How does a small helical protein hold on to a surface that is partly oily and partly charged? The target is a DUF3631 domain-containing protein from Pseudoroseomonas deserti, possibly a single domain of it. Its site mixes nonpolar side chains with charged groups and loop backbone, and a binder must compensate every polar group it takes away from water.

The target sequence: MELASFPRVPLVDLRHAPDEESGSKRPQPCMPVLIEELIASSGKPYISAQLLSSPDLCSLLEDMRIVPPRTRALKGVLEVLGFRLLGRVTVEGTPRRYWSRQPALFIRPSGLPDMKAIRHWHLTGRQA

The starting design, a 64-residue minibinder: HSEEERRERRAMIEVLNMLIDRLKSKIAKIEESGGGSDASKAEIESLERRANNAQASIRYLLAQ

Structure prediction before any mutation:
């Protein structure tokens, strides 16, 4: 029972066996793949590799009718994707927990989060 | 409950398919722009890997 390998064309036309295989590896969980691609394609400065608002990410998932992971599970996914927690910052009257793959953009020399830099990036997508 | 789970899986598959379509569209635009350079080939390969990864996630969801 050996179907053809995984081709680059439409999903349904292709053979990539559910993996054959016996003793084969399990596929990766889909949530990290989904979140990675949403970050890459969202176009929003607060849903990006530089700055990620976790409540806004969850709202995006809900708008797509996908149940967001609970807080502990979401933390695990974001850490696997290379995000570090920055902290909670209020932007436009709403407190939000922020994460970043490039935390140096948002950490002061003191080691504390730069709340002004986080807010500026959330609003503009640019470093202050 | 079980019906909700199937609806959620379907929603995830729909979003992943949309994302794959966007990746394929970007590949086509690079090829249309004269995608023979080494940089263009590397970008296309990266986009193809991402599309394949999303497709593997769809297969996982369909096997549930």
């Amino acid at each position: 029972m050996e179907l053809a390998s995984f081709p680059r064309v439409p999903l349904v036309d292709l053979r990539h066996a559910p993996d054959e295989e016996s003793g084969s590896k399990r596929p990766q969980p889909c949530m990290p793949v989904l979140i990675e691609e949403l970050i890459a394609s969202s176009g929003k400065p607060y849903i990006s590799a530089q700055l990620l608002s976790s409540p806004d990410l969850c709202s995006l998932l809900e708008d797509m009718r996908i149940v967001p992971p609970r807080t502990r599970a979401l933390k695990g996914v974001l850490e696997v994707l290379g995000f570090r927690l920055l902290g909670r910052v209020t932007v436009e009257g709403t407190p939000r927990r922020y994460w970043s793959r490039q935390p140096a953009l948002f950490i002061r020399p003191s080691g504390l989060p730069d709340m002004k830099a986080i807010r500026h990036w959330h609003l503009t997508g640019r470093q202050a | 409950h079980s019906e909700e789970e199937r609806r959620e899986r379907r929603a995830m598959i729909e979003v992943l398919n949309m994302l794959i379509d966007r990746l394929k569209s970007k590949i086509a635009k690079i090829e249309e722009s004269g995608g023979g350079s080494d940089a263009s080939k590397a970008e296309i390969e990266s986009l193809e890997r991402r599309a394949n990864n999303a497709q593997a996630s769809i297969r996982y969801l369909l096997a549930q």

All structures and outcomes here are computed rather than measured. On the binder's first helix, Met12, Val15, Leu16 and Leu19 cover a patch that includes target Cys30, Leu34, Met64 and Ile66. The second helix reaches target Pro27, Cys30 and Glu37. Each step mutates the best design so far, called the reference, and is judged against it.

Problem: Binder Arg50 lies against target Glu37 and forms a salt bridge with it. Is R50N affinity-enhancing, affinity-reducing or affinity-neutral?

Solution: It is predicted to be strongly affinity-reducing, and the reference stays. The variant cannot be placed reliably on the target. Asparagine is short and uncharged, so losing the salt bridge is the likely cause.

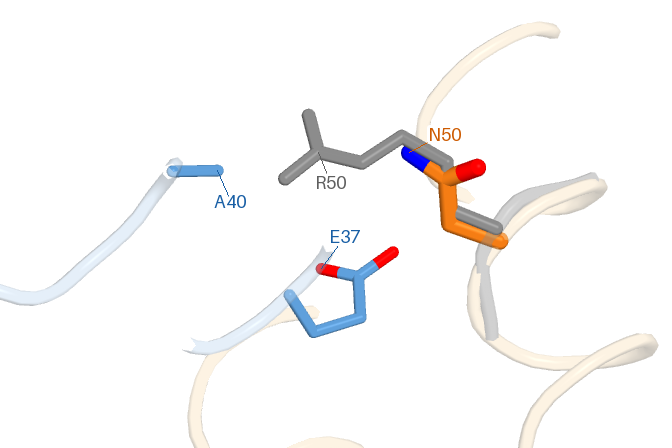
R50N beside target Glu37 and Ala40, with the old side chain gray, the new one orange and target residues blue. Only one of the repeated predictions is pictured each time, with dashes for its possible hydrogen bonds; the discussion ignores those that don't recur across predictions.

Problem: Binder Ala11 touches target Arg65, while Met12 rests on target Cys30 and Ile66. Would A11S with M12Q be a move backward?

Solution: No, the prediction is a move forward, and this becomes the reference. Ser11 keeps its contact and adds a hydrogen bond to the backbone of target Arg65, while Gln12 lies against target Leu34 and Ile66. As the pose shifts, binder Glu8 meets target Ile66 and binder Arg22 hydrogen-bonds to target Ser41. The added bonds plausibly help, though neither mutation can be credited alone.

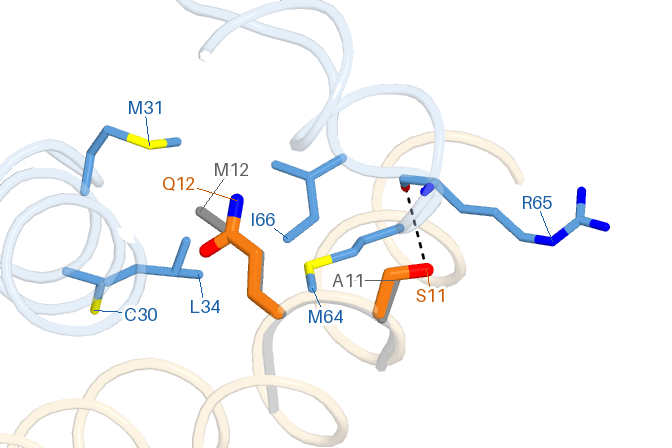
A11S and M12Q with target Cys30, Leu34, Arg65 and Ile66.

Problem: Binder Glu31, late in the first helix, only grazes target Glu2. How does E31D alter recognition of the target?

Solution: Predicted recognition is essentially unchanged, so the reference stands. The pose shifts and Asp31 has no lasting contact. Shortening a peripheral side chain while keeping its charge probably puts little at stake.

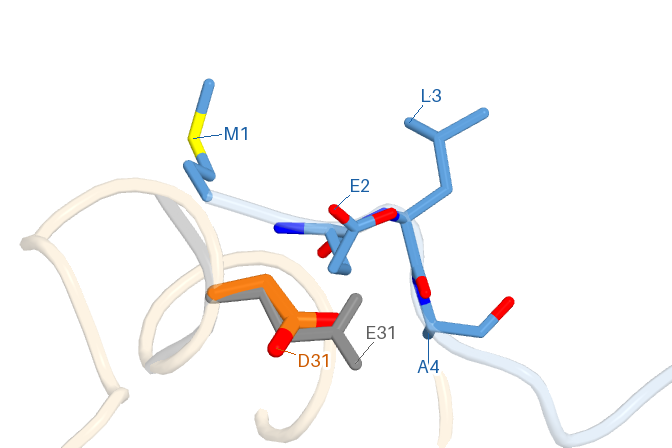
E31D near target Met1, Glu2, Leu3 and Ala4.

Problem: Binder Glu14, on the first helix, has no stable partner on the target. Is E14R worth making?

Solution: Probably, yes. A gain in binding is predicted, and the mutation is kept. Arg14 hydrogen-bonds to the backbone of target Met64, although in the shifted pose binder Ser11 loses its packing against target Arg65. Arginine is long and can donate a hydrogen bond to a backbone carbonyl, as glutamate cannot, which may explain the gain.

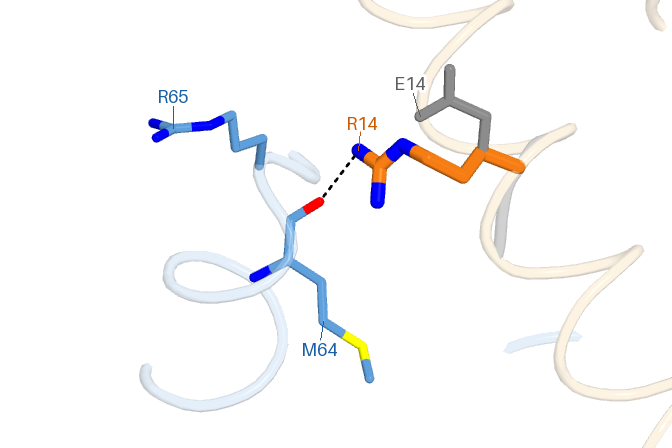
E14R beside target Met64 and Arg65.

Problem: Binder Arg14 bonds to target Met64. On the second helix, Ala56 brushes target Gln28, Ile58 has no regular contact, and Tyr60 rests on target Pro27 and Cys30. Are R14F, A56L, I58Y and Y60E together bad news for binding?

Solution: Yes, predicted binding suffers badly, and the set is dropped. No dependable pose emerges. A phenylalanine side chain cannot make arginine's hydrogen bond, and glutamate brings charge to a nonpolar contact. Either could hurt, but the blame cannot be divided among the four mutations.

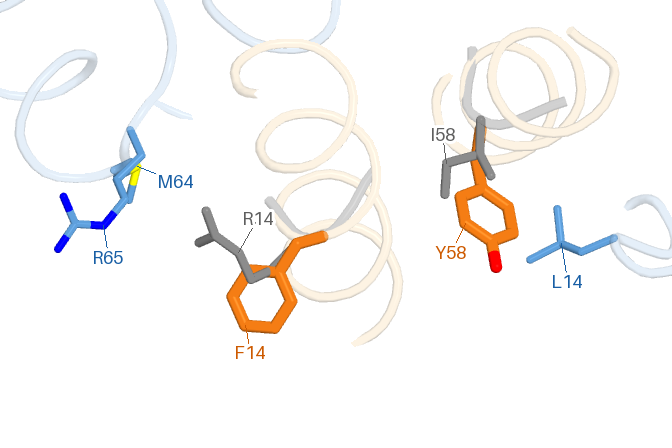
R14F and I58Y with target Leu14, Met64 and Arg65.

Problem: Binder Leu16, midway along the first helix, touches target Leu34. Does L16F enhance affinity, reduce it or leave it alone?

Solution: It enhances predicted affinity and joins the reference. Phe16 spans target Cys30, Val33 and Leu34. The pose shifts, parting binder Gln12 from target Leu34 and binder Tyr60 from target Pro27. The broad ring seems to cover this hydrophobic patch well enough to outweigh those losses.

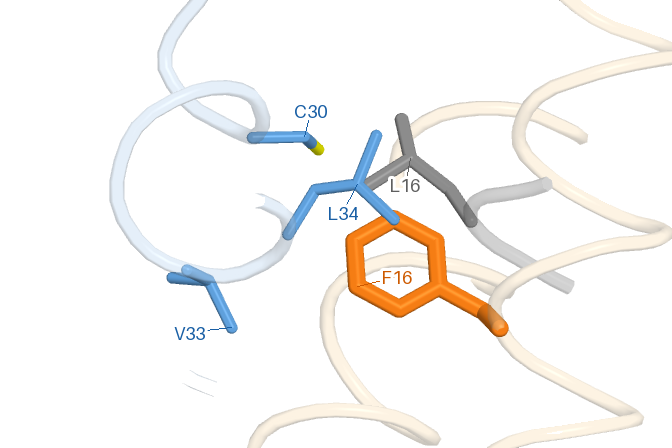
L16F with target Cys30, Val33 and Leu34.

Problem: Binder Met18, on the first helix, lies against target Met64, and Ser57, on the second, against target Cys30. Would M18L with S57Q set the binder back?

Solution: Yes, modelled binding worsens sharply, and neither is kept. There is no trustworthy pose to inspect. Glutamine may be too large for the space beside target Cys30, or branched leucine may fit less well than flexible methionine. The pair cannot tell us which.

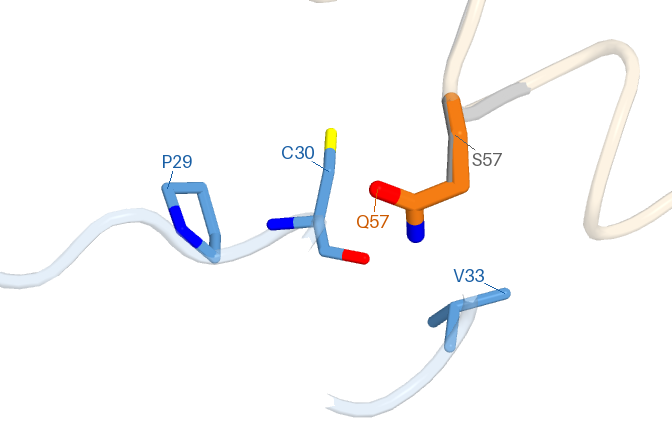
S57Q beside target Pro29, Cys30 and Val33.

Problem: Binder Glu8 touches target Ile66 and Val67 and hydrogen-bonds to the latter's backbone. Binder Glu4, on the first helix, and Ser40 and Ala51, on the second, have no lasting contacts. What do E4R, E8N, S40G and A51I together do to recognition?

Solution: Computed recognition improves, and all four enter the reference. Arg4 leans on target Val67. Asn8 retains the packing and backbone bond there and adds a hydrogen bond to target Gln28. Gly40 and Ile51 still have no regular partners. With a shift in pose, binder Ser11 regains its packing on target Arg65, while binder Met18 and Arg22 lose their contacts with target Met64 and Ser41, respectively. The new contacts at positions 4 and 8 are a tempting explanation, but no mutation here is tested alone.

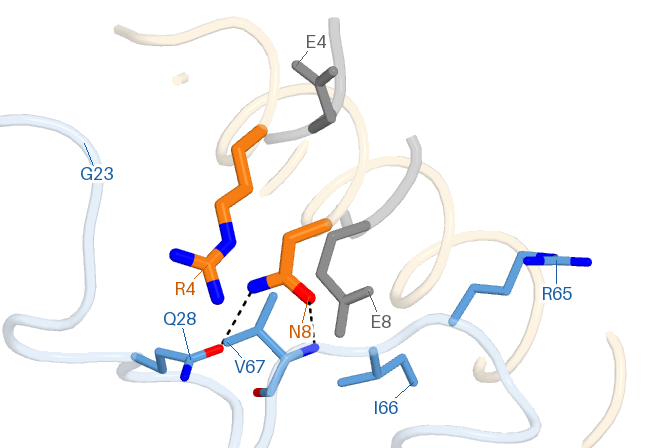
E8N and E4R with target Gln28, Arg65, Ile66 and Val67.

Problem: Binder Leu23, on the first helix, just reaches target Glu37. Is L23K worthwhile?

Solution: Not for binding, where no real change is expected, and leucine stays. Lys23 does form a salt bridge with target Glu37. Perhaps the cost of drawing the charges out of water cancels their attraction, but the contacts alone do not explain the tie.

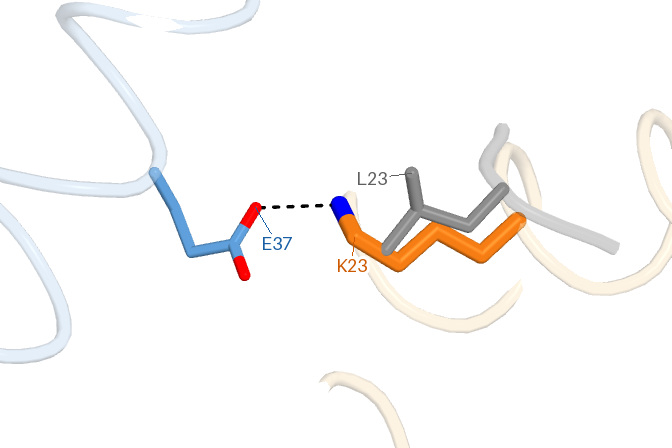
L23K beside target Glu37.

Problem: Binder Tyr60 now lies across target Arg15, Pro29 and Cys30. Does Y60K spell trouble for binding?

Solution: No, the prediction is neutral, and the reference holds. Lys60 touches only target Cys30. The ring's wider coverage apparently adds little, and lysine's hydrocarbon stem may supply enough packing.

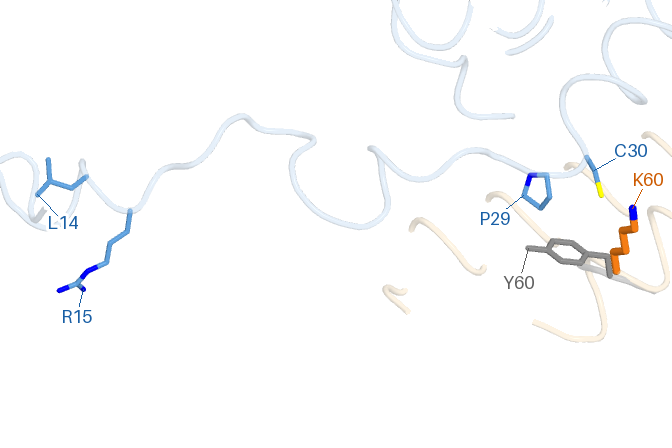
Y60K with target Arg15, Pro29 and Cys30.

Problem: Binder Asn53, on the second helix, skims target Val33. How would you classify N53I: raising affinity, lowering it or neutral?

Solution: It is neutral for predicted affinity and is not carried forward. Ile53 settles against target Pro7 and Val33, and binder Gln12 again meets target Leu34. Why this extra packing brings no gain is unclear.

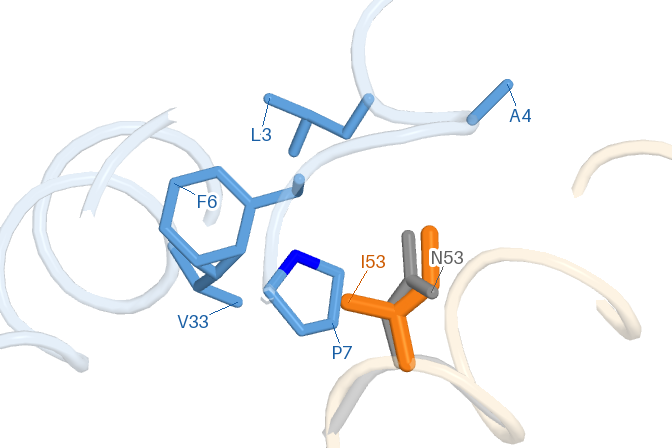
N53I near target Phe6, Pro7 and Val33.

Problem: Along the binder's second helix, Arg50 pairs with target Glu37, Asn53 and Ala56 graze target Val33 and Leu11, respectively, and Tyr60 covers target Arg15, Pro29 and Cys30. Would R50I, N53Q, A56V and Y60I together lose ground?

Solution: Yes, predicted binding is far worse, and the reference stays. The binder adopts a different pose. Ile50 meets target Leu34, while Gln53 touches target Val12 and Ile66 and hydrogen-bonds to the backbone of target Met64 and Arg65. Ile60 rests on target Val9, which Val56 brushes. Losing the salt bridge is a plausible cause, given R50N, though the other mutations may contribute.

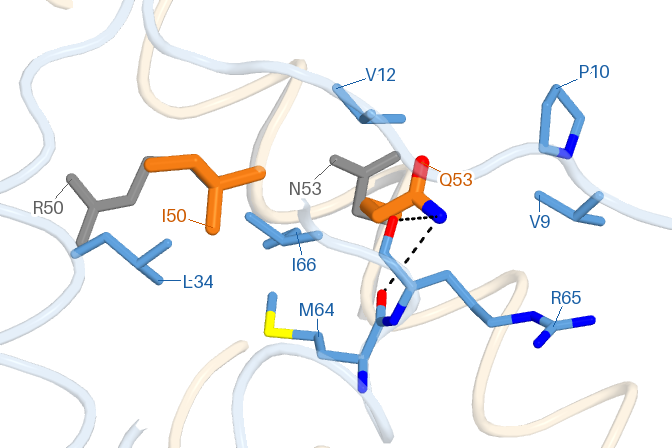
R50I and N53Q with target Val12, Leu34, Met64, Arg65 and Ile66.

Problem: Binder Phe16 covers target Cys30, Val33 and Leu34. How does F16R change the way the binder recognises the target?

Solution: Modelled recognition worsens greatly, and phenylalanine remains. No convincing pose is found. Arginine probably puts a charge where nonpolar neighbours cannot replace the water it gives up, a cost that neither leucine nor phenylalanine pays.

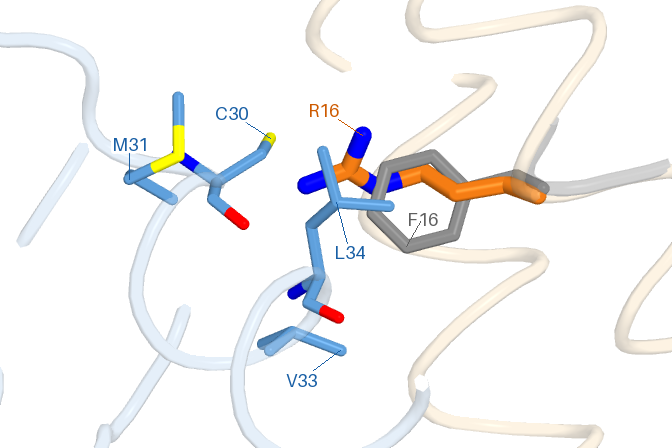
F16R with target Cys30, Met31, Val33 and Leu34.

Problem: Binder Glu5, early in the first helix, makes no persistent target contact. Is E5A worth having?

Solution: Not for binding, which is expected to stay about the same, so the mutation is left out. Ala5 also lacks a partner, suggesting that this charge matters little to the interface.

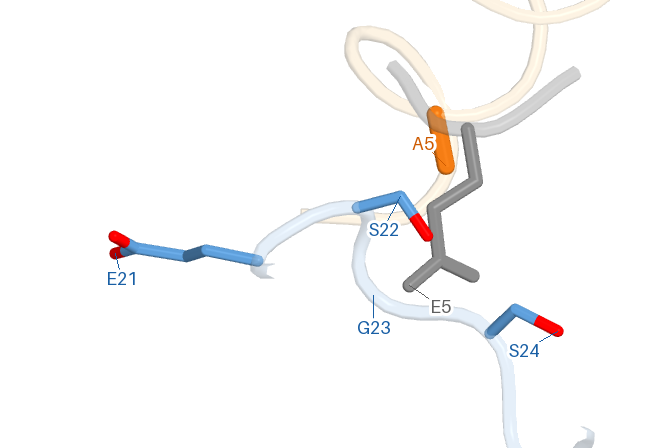
E5A with target Glu21, Ser22, Gly23 and Ser24.

Problem: Binder Ser2 sits in the loop that begins the chain, without a steady hold on the target. Is S2E bad news?

Solution: No, it is neutral news for predicted binding, and the reference is unchanged. The pose shifts, but Glu2 finds no lasting contact. Its charge presumably stays in water.

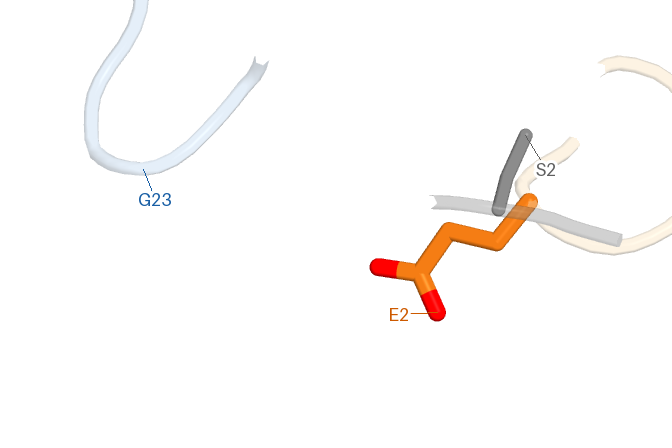
S2E with target Gly23.

Problem: Consider binder Tyr60 again, resting on target Arg15, Pro29 and Cys30. Is Y60H affinity-enhancing, affinity-reducing or affinity-neutral?

Solution: It is computed to be affinity-neutral, and tyrosine stays. His60 keeps target Pro29 and Cys30 but loses target Arg15. Together with Y60K, this suggests that the Arg15 contact is dispensable.

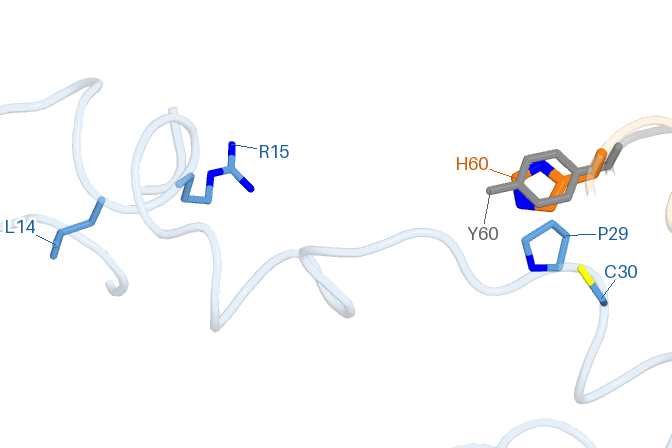
Y60H with target Leu14, Arg15, Pro29 and Cys30.

The best design overall carries E4R, E8N, A11S, M12Q, E14R, L16F, S40G and A51I, and is predicted to bind far better than the start, with a confidently modelled interface.

Its sequence: HSERERRNRRSQIRVFNMLIDRLKSKIAKIEESGGGSDAGKAEIESLERRINNAQASIRYLLAQ

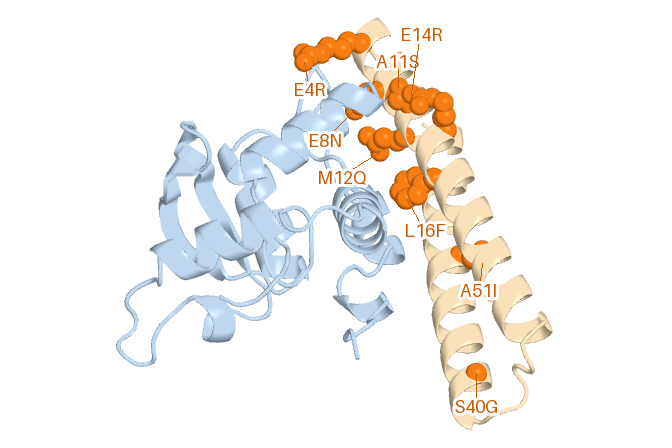
The whole final complex, with the target pale blue, the binder pale orange and side chains that differ from the start as orange spheres.

What, then, does this target want? At the centre, the predictions favor hydrophobic side chains. Binder position 16 does better with phenylalanine than with leucine over target Cys30, Val33 and Leu34. Binder Val15 covers target Leu34, Met64 and Ile66, Leu19 meets target Glu37, and Leu61 meets target Cys30, though these three are never varied.

Along the target's stretch from Met64 to Val67, the predictions favor side chains that hydrogen-bond to backbone: binder Asn8, Ser11 and Arg14, of which only Arg14 shows its benefit in isolation. Binder Arg4 adds packing on target Val67, while binder Asn8 and Gln12 bond to target Gln28. On the second helix, the favored design keeps Arg50 paired with target Glu37 and a small Ser57 against target Cys30. Binder position 60 accepts tyrosine, histidine or lysine.

The predictions argue against arginine at binder position 16 and against giving up the salt bridge at 50. Phenylalanine at 14, glutamine at 57, and glutamate or isoleucine at 60 deserve caution, though each fares badly only as part of a group and is never tried alone. Little is expected from the tested changes at 2, 5 and 31, and positions 23 and 53 show that an added contact need not improve predicted binding.